Scientist: The starting design is a 66-residue minibinder against a DUF4240 domain-containing protein.

The target sequence: MTWADFWALTATLNGRATEANCHRLAKRLSRRPLPDITAFAEHHAEALYRLDQEQFGSLPVIGMTTETGGPFPQSGDSFLYARCAVVAAGRQTWENALADPAEFAPYTSLDYDGERLLYIPDEAYELATGKEWHRGTRYCYESFSNKEGWPHLRT

The starting binder: MDETRREEIKELVEELEKIYEEQMADGKKSSVERKMIKRKYEGGLEFIAFGGPIVKNVVIYLFKKR

This is the structural model for those sequences.
Amino acid sequence: MTWADFWALTATLNGRATEANCHRLAKRLSRRPLPDITAFAEHHAEALYRLDQEQFGSLPVIGMTTETGGPFPQSGDSFLYARCAVVAAGRQTWENALADPAEFAPYTSLDYDGERLLYIPDEAYELATGKEWHRGTRYCYESFSNKEGWPHLRT
Amino acid sequence: MDETRREEIKELVEELEKIYEEQMADGKKSSVERKMIKRKYEGGLEFIAFGGPIVKNVVIYLFKKR
């Protein structure tokens, strides 16, 4: 599977990771050979991993403030969901966001609700095989996994 | 004043846990849906830790959103 194939399949989402759109993509993917499901999962994880950078994760959640009225920080999971929303928006949005944090910033809004994108490979595999997805990927998409993107993170 | 805030947080955490338990008790939930319910619960607790009681309506809305 090429990146062009990945983005063509992802276009099924029509720019939004809604329940219906994610299910439709999972169904299409489930009809393909199992290696295509695995290859989709690899591109999916890599696309999220490449966005896992301090310049994007340090942006505030749009529409929320702390108790003292300041910017609301993205949590690890809210940052993951924002990255999912960028991927769901498609190739051009993903490329623009990688090049410029200002293109990422709108997706920190909880209105985008990108979380459902995470489970597309899981659902496709389960539809195709009847078994739970437990397969790892070369890139871990969990927040802070991309160490090059977090130069100030200390352990 | 801290006691009132702590009680409000406790009530919100209890409400979130009740929603979680109700959704997990639904025998029609798929494996994927169960994973999502668990992440929403954990993410809700994270938001409460960052924002305190003022995030109540947002956290509950996100948990119940389809």

How does it sit?

Colleague: Nothing here is measured in a lab: the structures are predicted, and each effect is judged by a model's score for the interface. Binder helix 2 makes most of the contact. Its Val32 and Met36 lie against target Tyr119, while Lys35, Arg39 and Lys40 pair with acidic target residues. Farther along, binder Phe47 and Phe50 meet target Phe72, with helix 3 alongside. Each mutant is compared with the parent, the best design up to that point.

Scientist: What does p.Glu42Arg do, in binder helix 2?

Colleague: It is predicted to improve binding. The glutamate has no steady partner, whereas arginine forms a salt bridge with target Asp77, and binder Arg39 gains a hydrogen bond to target Tyr119. A positive charge probably suits this acidic patch better than a negative one. This mutant becomes the parent.

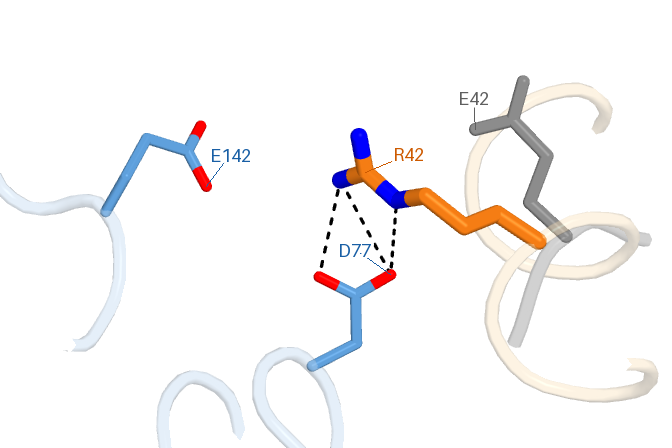
The p.Glu42Arg swap with target Asp77 and Glu142; close-ups show the old side chain in gray, the new in orange and target residues in blue. Throughout, dashed lines are the polar contacts of just the one model drawn; the description keeps to bonds found in a majority of the models.

Scientist: And p.Arg42Lys at the same position?

Colleague: The score is essentially unchanged. Lysine keeps the salt bridge to target Asp77, suggesting that the charge matters more than which side chain carries it. The hydrogen bond from binder Arg39 to target Tyr119 goes, at no apparent cost. Arg42 stays.

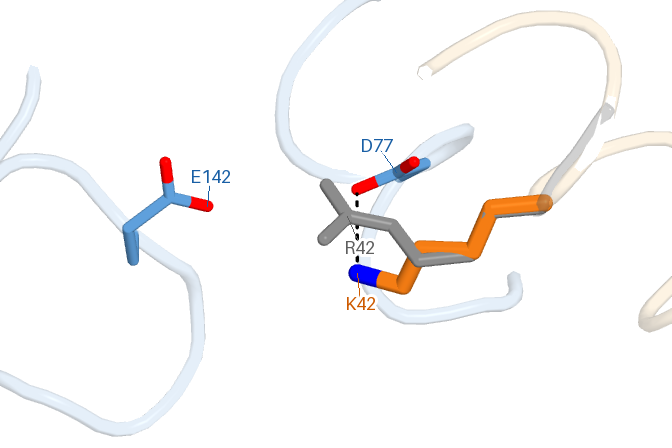
The p.Arg42Lys swap with target Asp77 and Glu142.

Scientist: What about p.Gly51Ala, at the end of helix 2?

Colleague: That is predicted to destabilize the complex. Glycine only grazes target Glu67 and Phe72. Alanine packs against Phe72, but binder Arg5 loses its packing on target Glu67. Even a methyl group may crowd this spot or disturb the turn that follows, so glycine is kept.

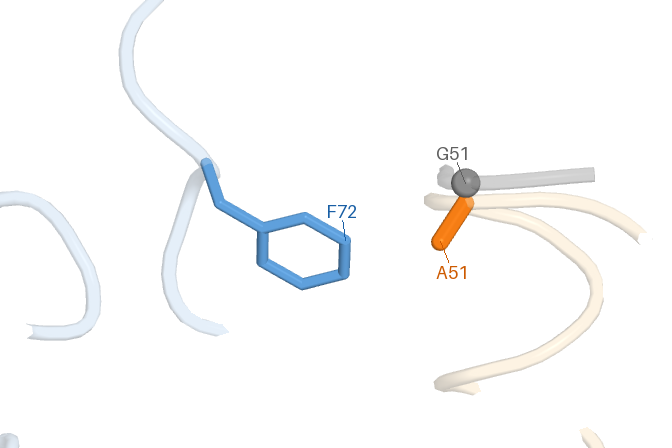
The p.Gly51Ala swap with target Phe72.

Scientist: How does p.Pro53Ser fare, at the start of helix 3?

Colleague: It is inferior by the score. Proline just brushes target Glu67, and serine makes no lasting contact. So small a difference explains little; perhaps proline's rigid ring helps set the start of the helix.

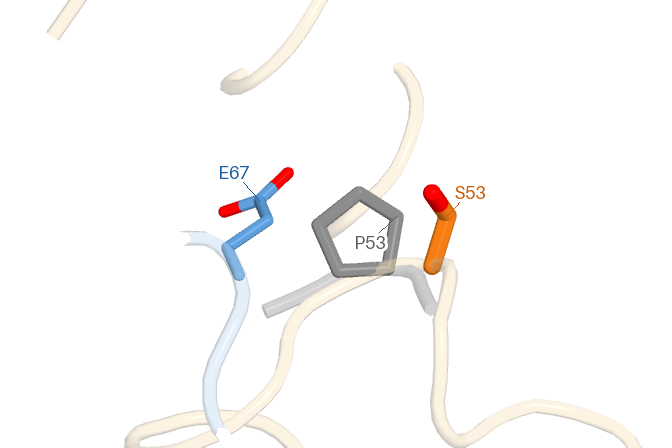
The p.Pro53Ser swap with target Glu67.

Scientist: Suppose p.Lys35Met in helix 2 comes together with p.Pro53Lys.

Colleague: The pair is predicted to impair binding severely. Binder Lys35 packs on target Tyr119, forms a salt bridge with Asp122 and hydrogen-bonds to the backbone of Trp133. Methionine lies against Tyr119 and Asp122 but makes neither polar link. Lysine at 53, like proline, hardly reaches target Glu67. The lost links are a plausible cause, though either swap could contribute.

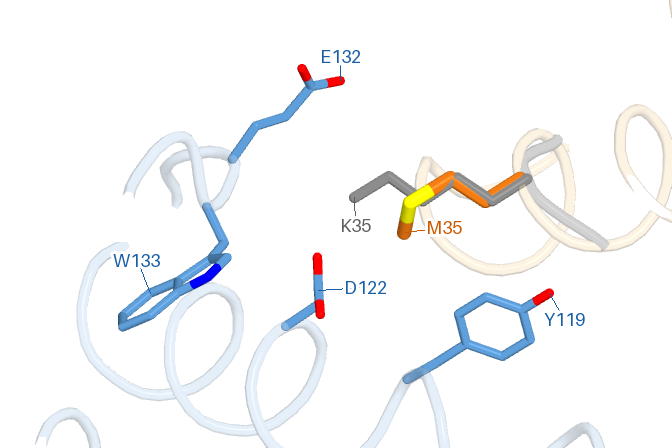
The p.Lys35Met swap with target Tyr119, Asp122, Glu132 and Trp133.

Scientist: And p.Lys35Asp alone?

Colleague: This mutant is inferior to the parent by the score. Aspartate has only a glancing contact with target Tyr119, and the links to Asp122 and Trp133 disappear. Binder Ser31 also loses its hydrogen bond to target Glu132. A short, negative side chain seems a poor substitute for a long, positive one among these acids.

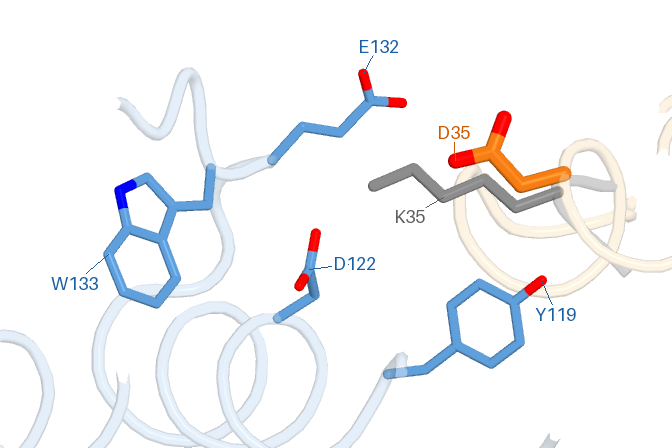
The p.Lys35Asp swap with target Tyr119, Asp122, Glu132 and Trp133.

Scientist: What happens with p.Phe50Gln, late in helix 2?

Colleague: Predicted binding stays about level. Phenylalanine covers target Phe72, Pro73 and Ser75, while glutamine retains only Ser75. Meanwhile, binder Arg39 and Lys40 gain packing on target Glu115, which may compensate. The ring appears dispensable, but the parent stands.

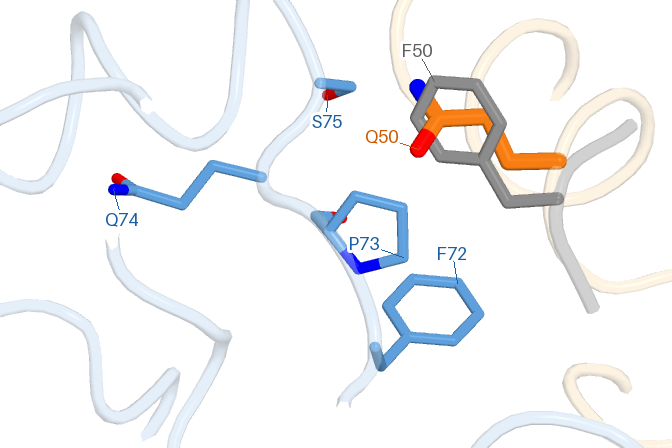
The p.Phe50Gln swap with target Phe72, Pro73, Gln74 and Ser75.

Scientist: What of p.Ile54Thr, in helix 3?

Colleague: It is neutral by the score. Both side chains rest against target Glu67, so this loop contact seems to tolerate a smaller, more polar residue. Isoleucine remains.

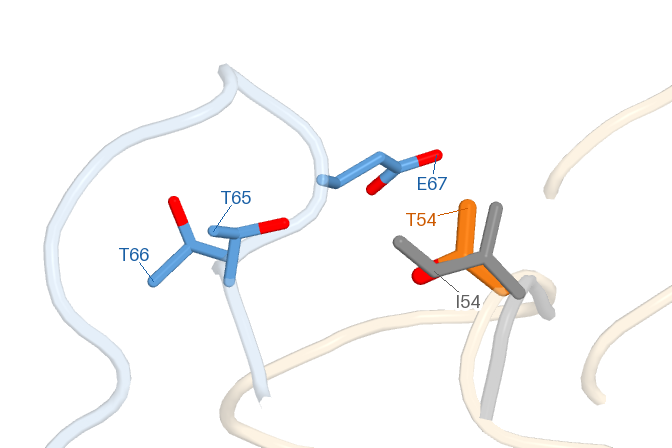
The p.Ile54Thr swap with target Thr65, Thr66 and Glu67.

Scientist: How about p.Glu46Lys, in helix 2?

Colleague: It is predicted to destabilize the complex sharply. Binder Glu46 sits near the like charge of target Asp77, so reversal might look attractive, but it also packs on and hydrogen-bonds to target Ser75. Lysine gives up both interactions and scarcely meets Asp77, and binder Phe47 loses contact with target Ser78. The hold on Ser75 probably outweighs any repulsion.

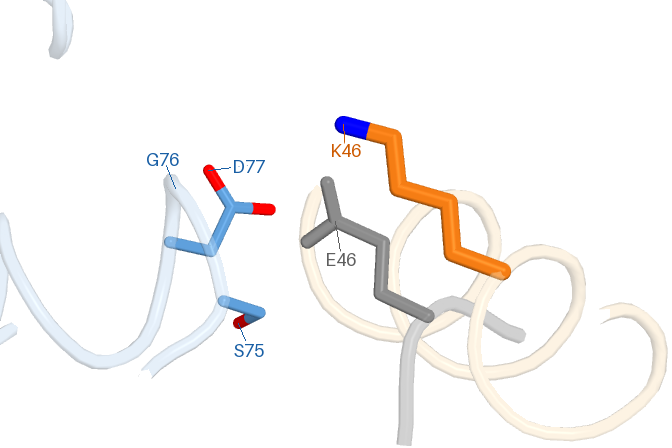
The p.Glu46Lys swap with target Ser75, Gly76 and Asp77.

Scientist: What if p.Arg5Met in helix 1 is paired with p.Phe47His in helix 2?

Colleague: Together they are far inferior by the score. Methionine preserves the packing on target Glu67 but loses arginine's salt bridge to it. Binder Phe47 nestles among target Met64, Phe72, Ser75, Ser78 and Leu110, whereas histidine keeps only Phe72. This mutant by itself cannot separate the two effects.

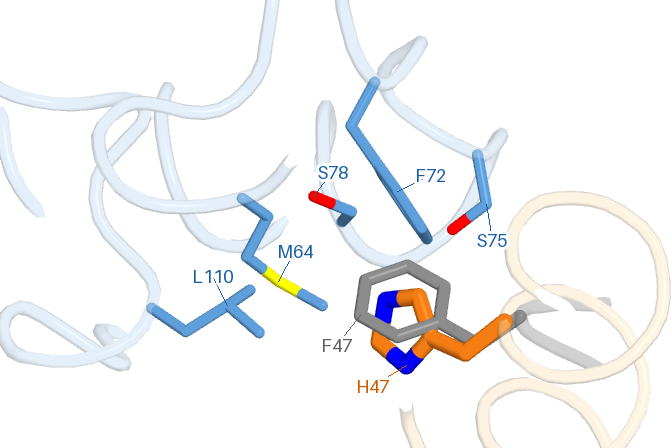
The p.Phe47His swap with target Met64, Phe72, Ser75, Ser78 and Leu110.

Scientist: Then what does p.Phe47His do on its own?

Colleague: It too is predicted to impair binding greatly. Histidine again holds only target Phe72, and binder Phe50 loses its own packing on that residue. A smaller, polar ring presumably fills this largely hydrophobic pocket poorly. The swap suffices for a large loss, leaving the effect of methionine at binder position 5 unresolved.

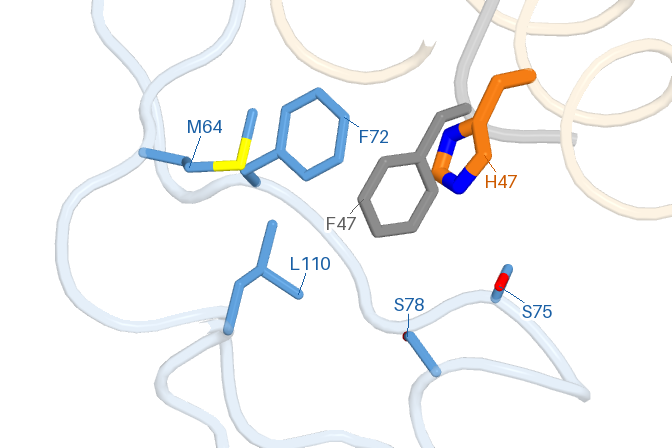
The p.Phe47His swap alone, with target Met64, Phe72, Ser75, Ser78 and Leu110.

Scientist: Back at position 42, what about p.Arg42Tyr?

Colleague: The complex is predicted to be destabilized. Tyrosine finds no stable contact to replace the salt bridge with target Asp77. That fits a preference for positive charge: arginine and lysine make the bridge, and both score above glutamate and tyrosine, which do not.

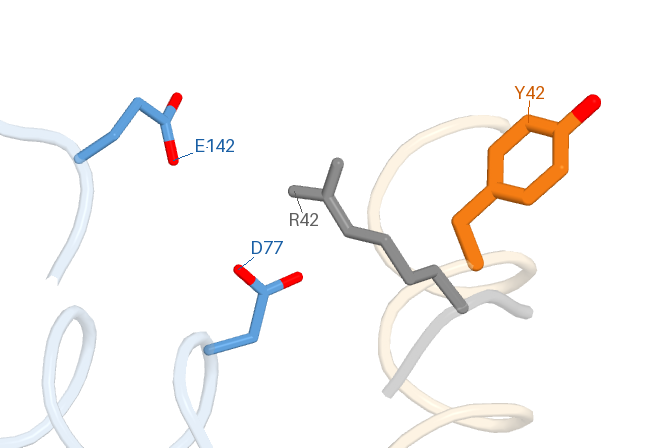
The p.Arg42Tyr swap with target Asp77 and Glu142.

Scientist: And p.Lys65Pro, in the binder's tail?

Colleague: By the score, it is inferior. Neither the parent's lysine nor the proline touches the target consistently, so the contacts do not explain this. Proline might restrict the tail's backbone, or the lost charge might matter near an acidic surface.

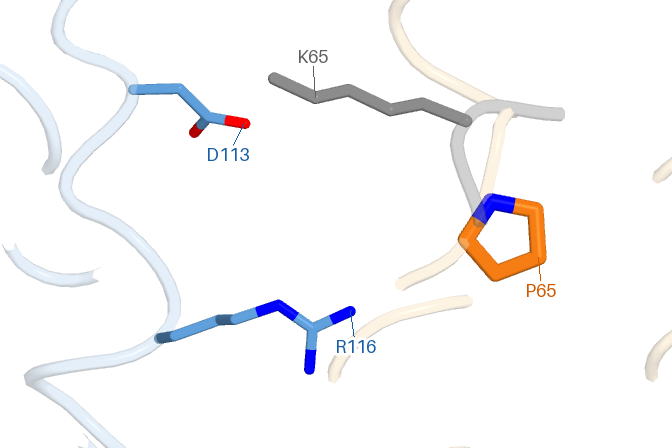
The p.Lys65Pro swap with target Asp113 and Arg116.

Scientist: What comes of p.Arg39Glu in helix 2 with p.Gly52Asn in the loop after it?

Colleague: A large impairment of binding is predicted, and the model can no longer place the binder with confidence. In the parent, Arg39 forms salt bridges with target Asp77 and Glu142, packs on Tyr81 and Leu118, and hydrogen-bonds to Tyr119. Binder Gly52 merely skims target Glu67. Putting glutamate between acids is the likelier problem, but losing the loop's flexible glycine could also count.

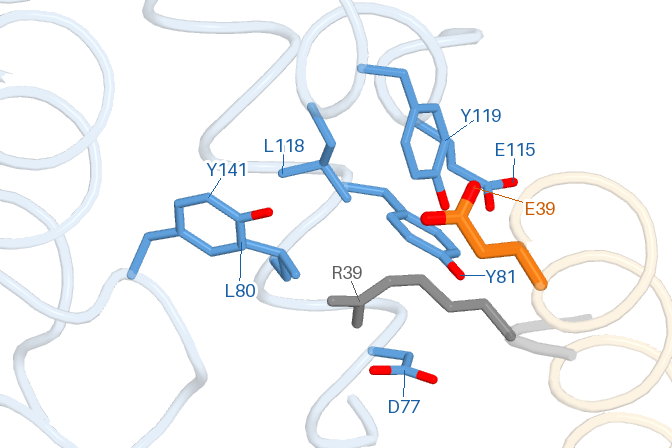
The p.Arg39Glu swap, with the mutant laid onto the parent's pose, beside target Asp77, Leu80, Tyr81, Glu115, Leu118, Tyr119 and Tyr141.

Scientist: How do p.Val58Ile and p.Ile60Leu do together, in helix 3?

Colleague: They leave the score about where it is. Binder Val58 lightly touches target Met64 and Leu110, and the larger isoleucine packs on Leu110. Position 60 has no steady target contact either way. These conservative swaps seem tolerated as a pair, but neither is carried forward.

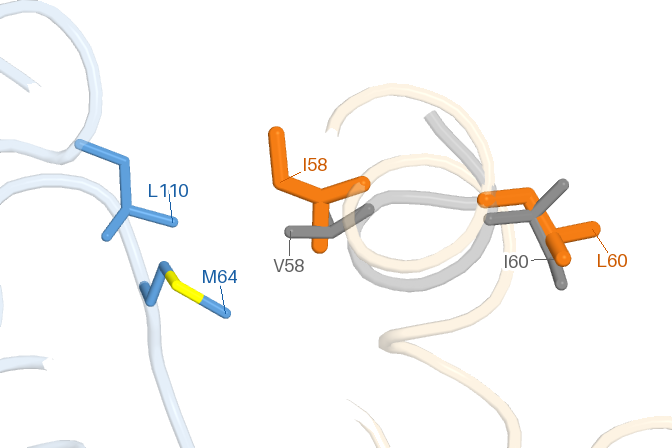
The p.Val58Ile and p.Ile60Leu swaps with target Met64 and Leu110.

Scientist: And p.Ile54Val?

Colleague: No real change in binding is predicted. Valine packs on target Glu67 just as isoleucine and threonine do. All three branch close to the backbone, which may be enough for this contact. The parent is unchanged.

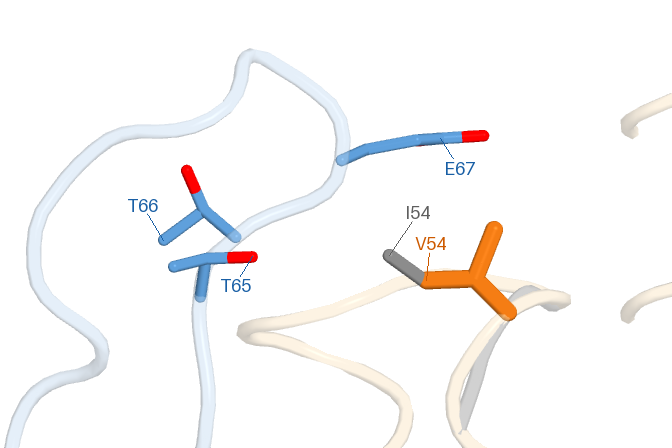
The p.Ile54Val swap with target Thr65, Thr66 and Glu67.

Scientist: What does p.Gly43Thr do, in the middle of helix 2?

Colleague: It is predicted to stabilize the complex. Glycine barely reaches target Asp77, but threonine hydrogen-bonds to both Asp77 and Tyr81 and packs against the tyrosine. Binder Arg39 and Lys40 gain packing nearby too. Threonine appears to fill a gap while offering a hydroxyl to polar partners. This is the new parent.

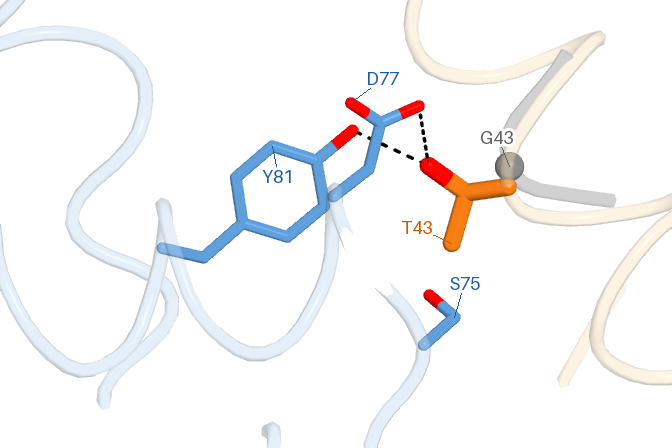
The p.Gly43Thr swap with target Ser75, Asp77 and Tyr81.

Scientist: What about p.Pro53Glu on that parent?

Colleague: It is predicted to impair binding. Where proline only grazes target Glu67, glutamate packs against it and adds a backbone hydrogen bond, so more contact is no guarantee. Like charges may interfere, but since serine also scores below proline, losing the ring's backbone constraint is the simpler inference. Proline stays.

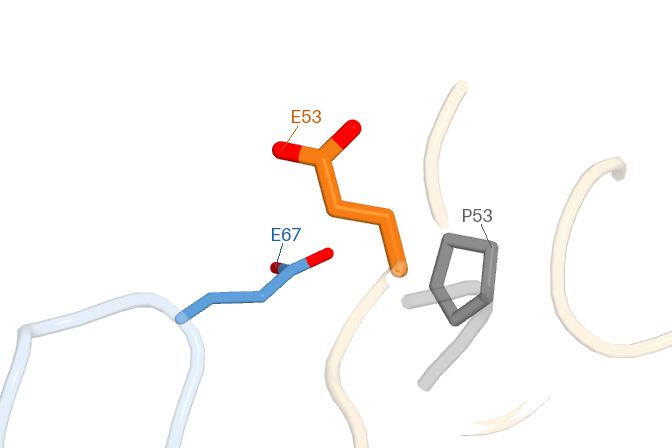
The p.Pro53Glu swap with target Glu67.

Scientist: And p.Lys40Arg with p.Phe50Ile, both in helix 2?

Colleague: The combination is superior by the score and becomes the parent. Binder Lys40 packs on target Tyr81 and pairs with Asp113 and Glu115. Arginine keeps the Glu115 bridge and packs there instead, despite approaching positive target Arg116. Isoleucine at 50 covers target Phe72, Pro73 and Ser75, as phenylalanine does. Elsewhere, binder Lys35 trades packing on target Tyr119 for Glu132 and gains a hydrogen bond to the Trp133 backbone. The contacts offer no clear explanation, and neither swap can take the credit alone.

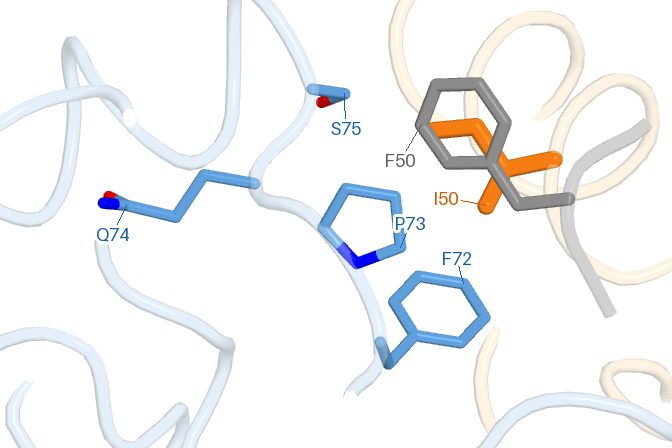
The p.Phe50Ile swap with target Phe72, Pro73, Gln74 and Ser75.

Scientist: Which design is best overall?

Colleague: That one, carrying p.Lys40Arg, p.Glu42Arg, p.Gly43Thr and p.Phe50Ile. It is far superior to the start by the score, and its interface is predicted with confidence.

The final binder: MDETRREEIKELVEELEKIYEEQMADGKKSSVERKMIKRRYRTGLEFIAIGGPIVKNVVIYLFKKR

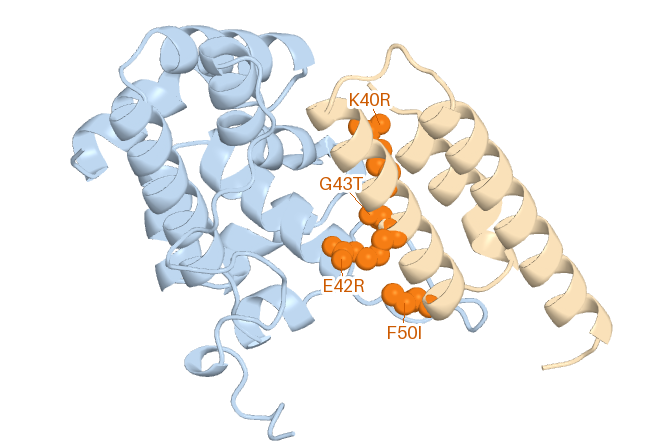
The whole final complex, with the target in pale blue, the binder in pale orange and side chains that differ from the start as orange spheres.

Scientist: So what does this target want from a binder?

Colleague: The predictions favor a helix presenting long, positive side chains to its acids: binder Lys35 toward target Asp122 and Glu132, Arg40 toward Glu115, and Arg39 and Arg42 toward Asp77 and Glu142, with lysine also serving at 42. They favor binder Thr43 hydrogen-bonding to target Asp77 and Tyr81, Glu46 holding target Ser75, and Phe47 filling the pocket by target Met64, Phe72 and Leu110. Binder Val32 and Met36 pack on target Tyr119, though no swap tests them. Binder positions 50 and 54 are more forgiving.

The predictions argue against acids at binder positions 35 and 42, and probably 39, as well as histidine at 47 and proline at 65. They also disfavor adding positive charge indiscriminately, as lysine at 46 shows. Around the turn into helix 3, they favor keeping Gly51 and Pro53, even when a replacement touches more of the target.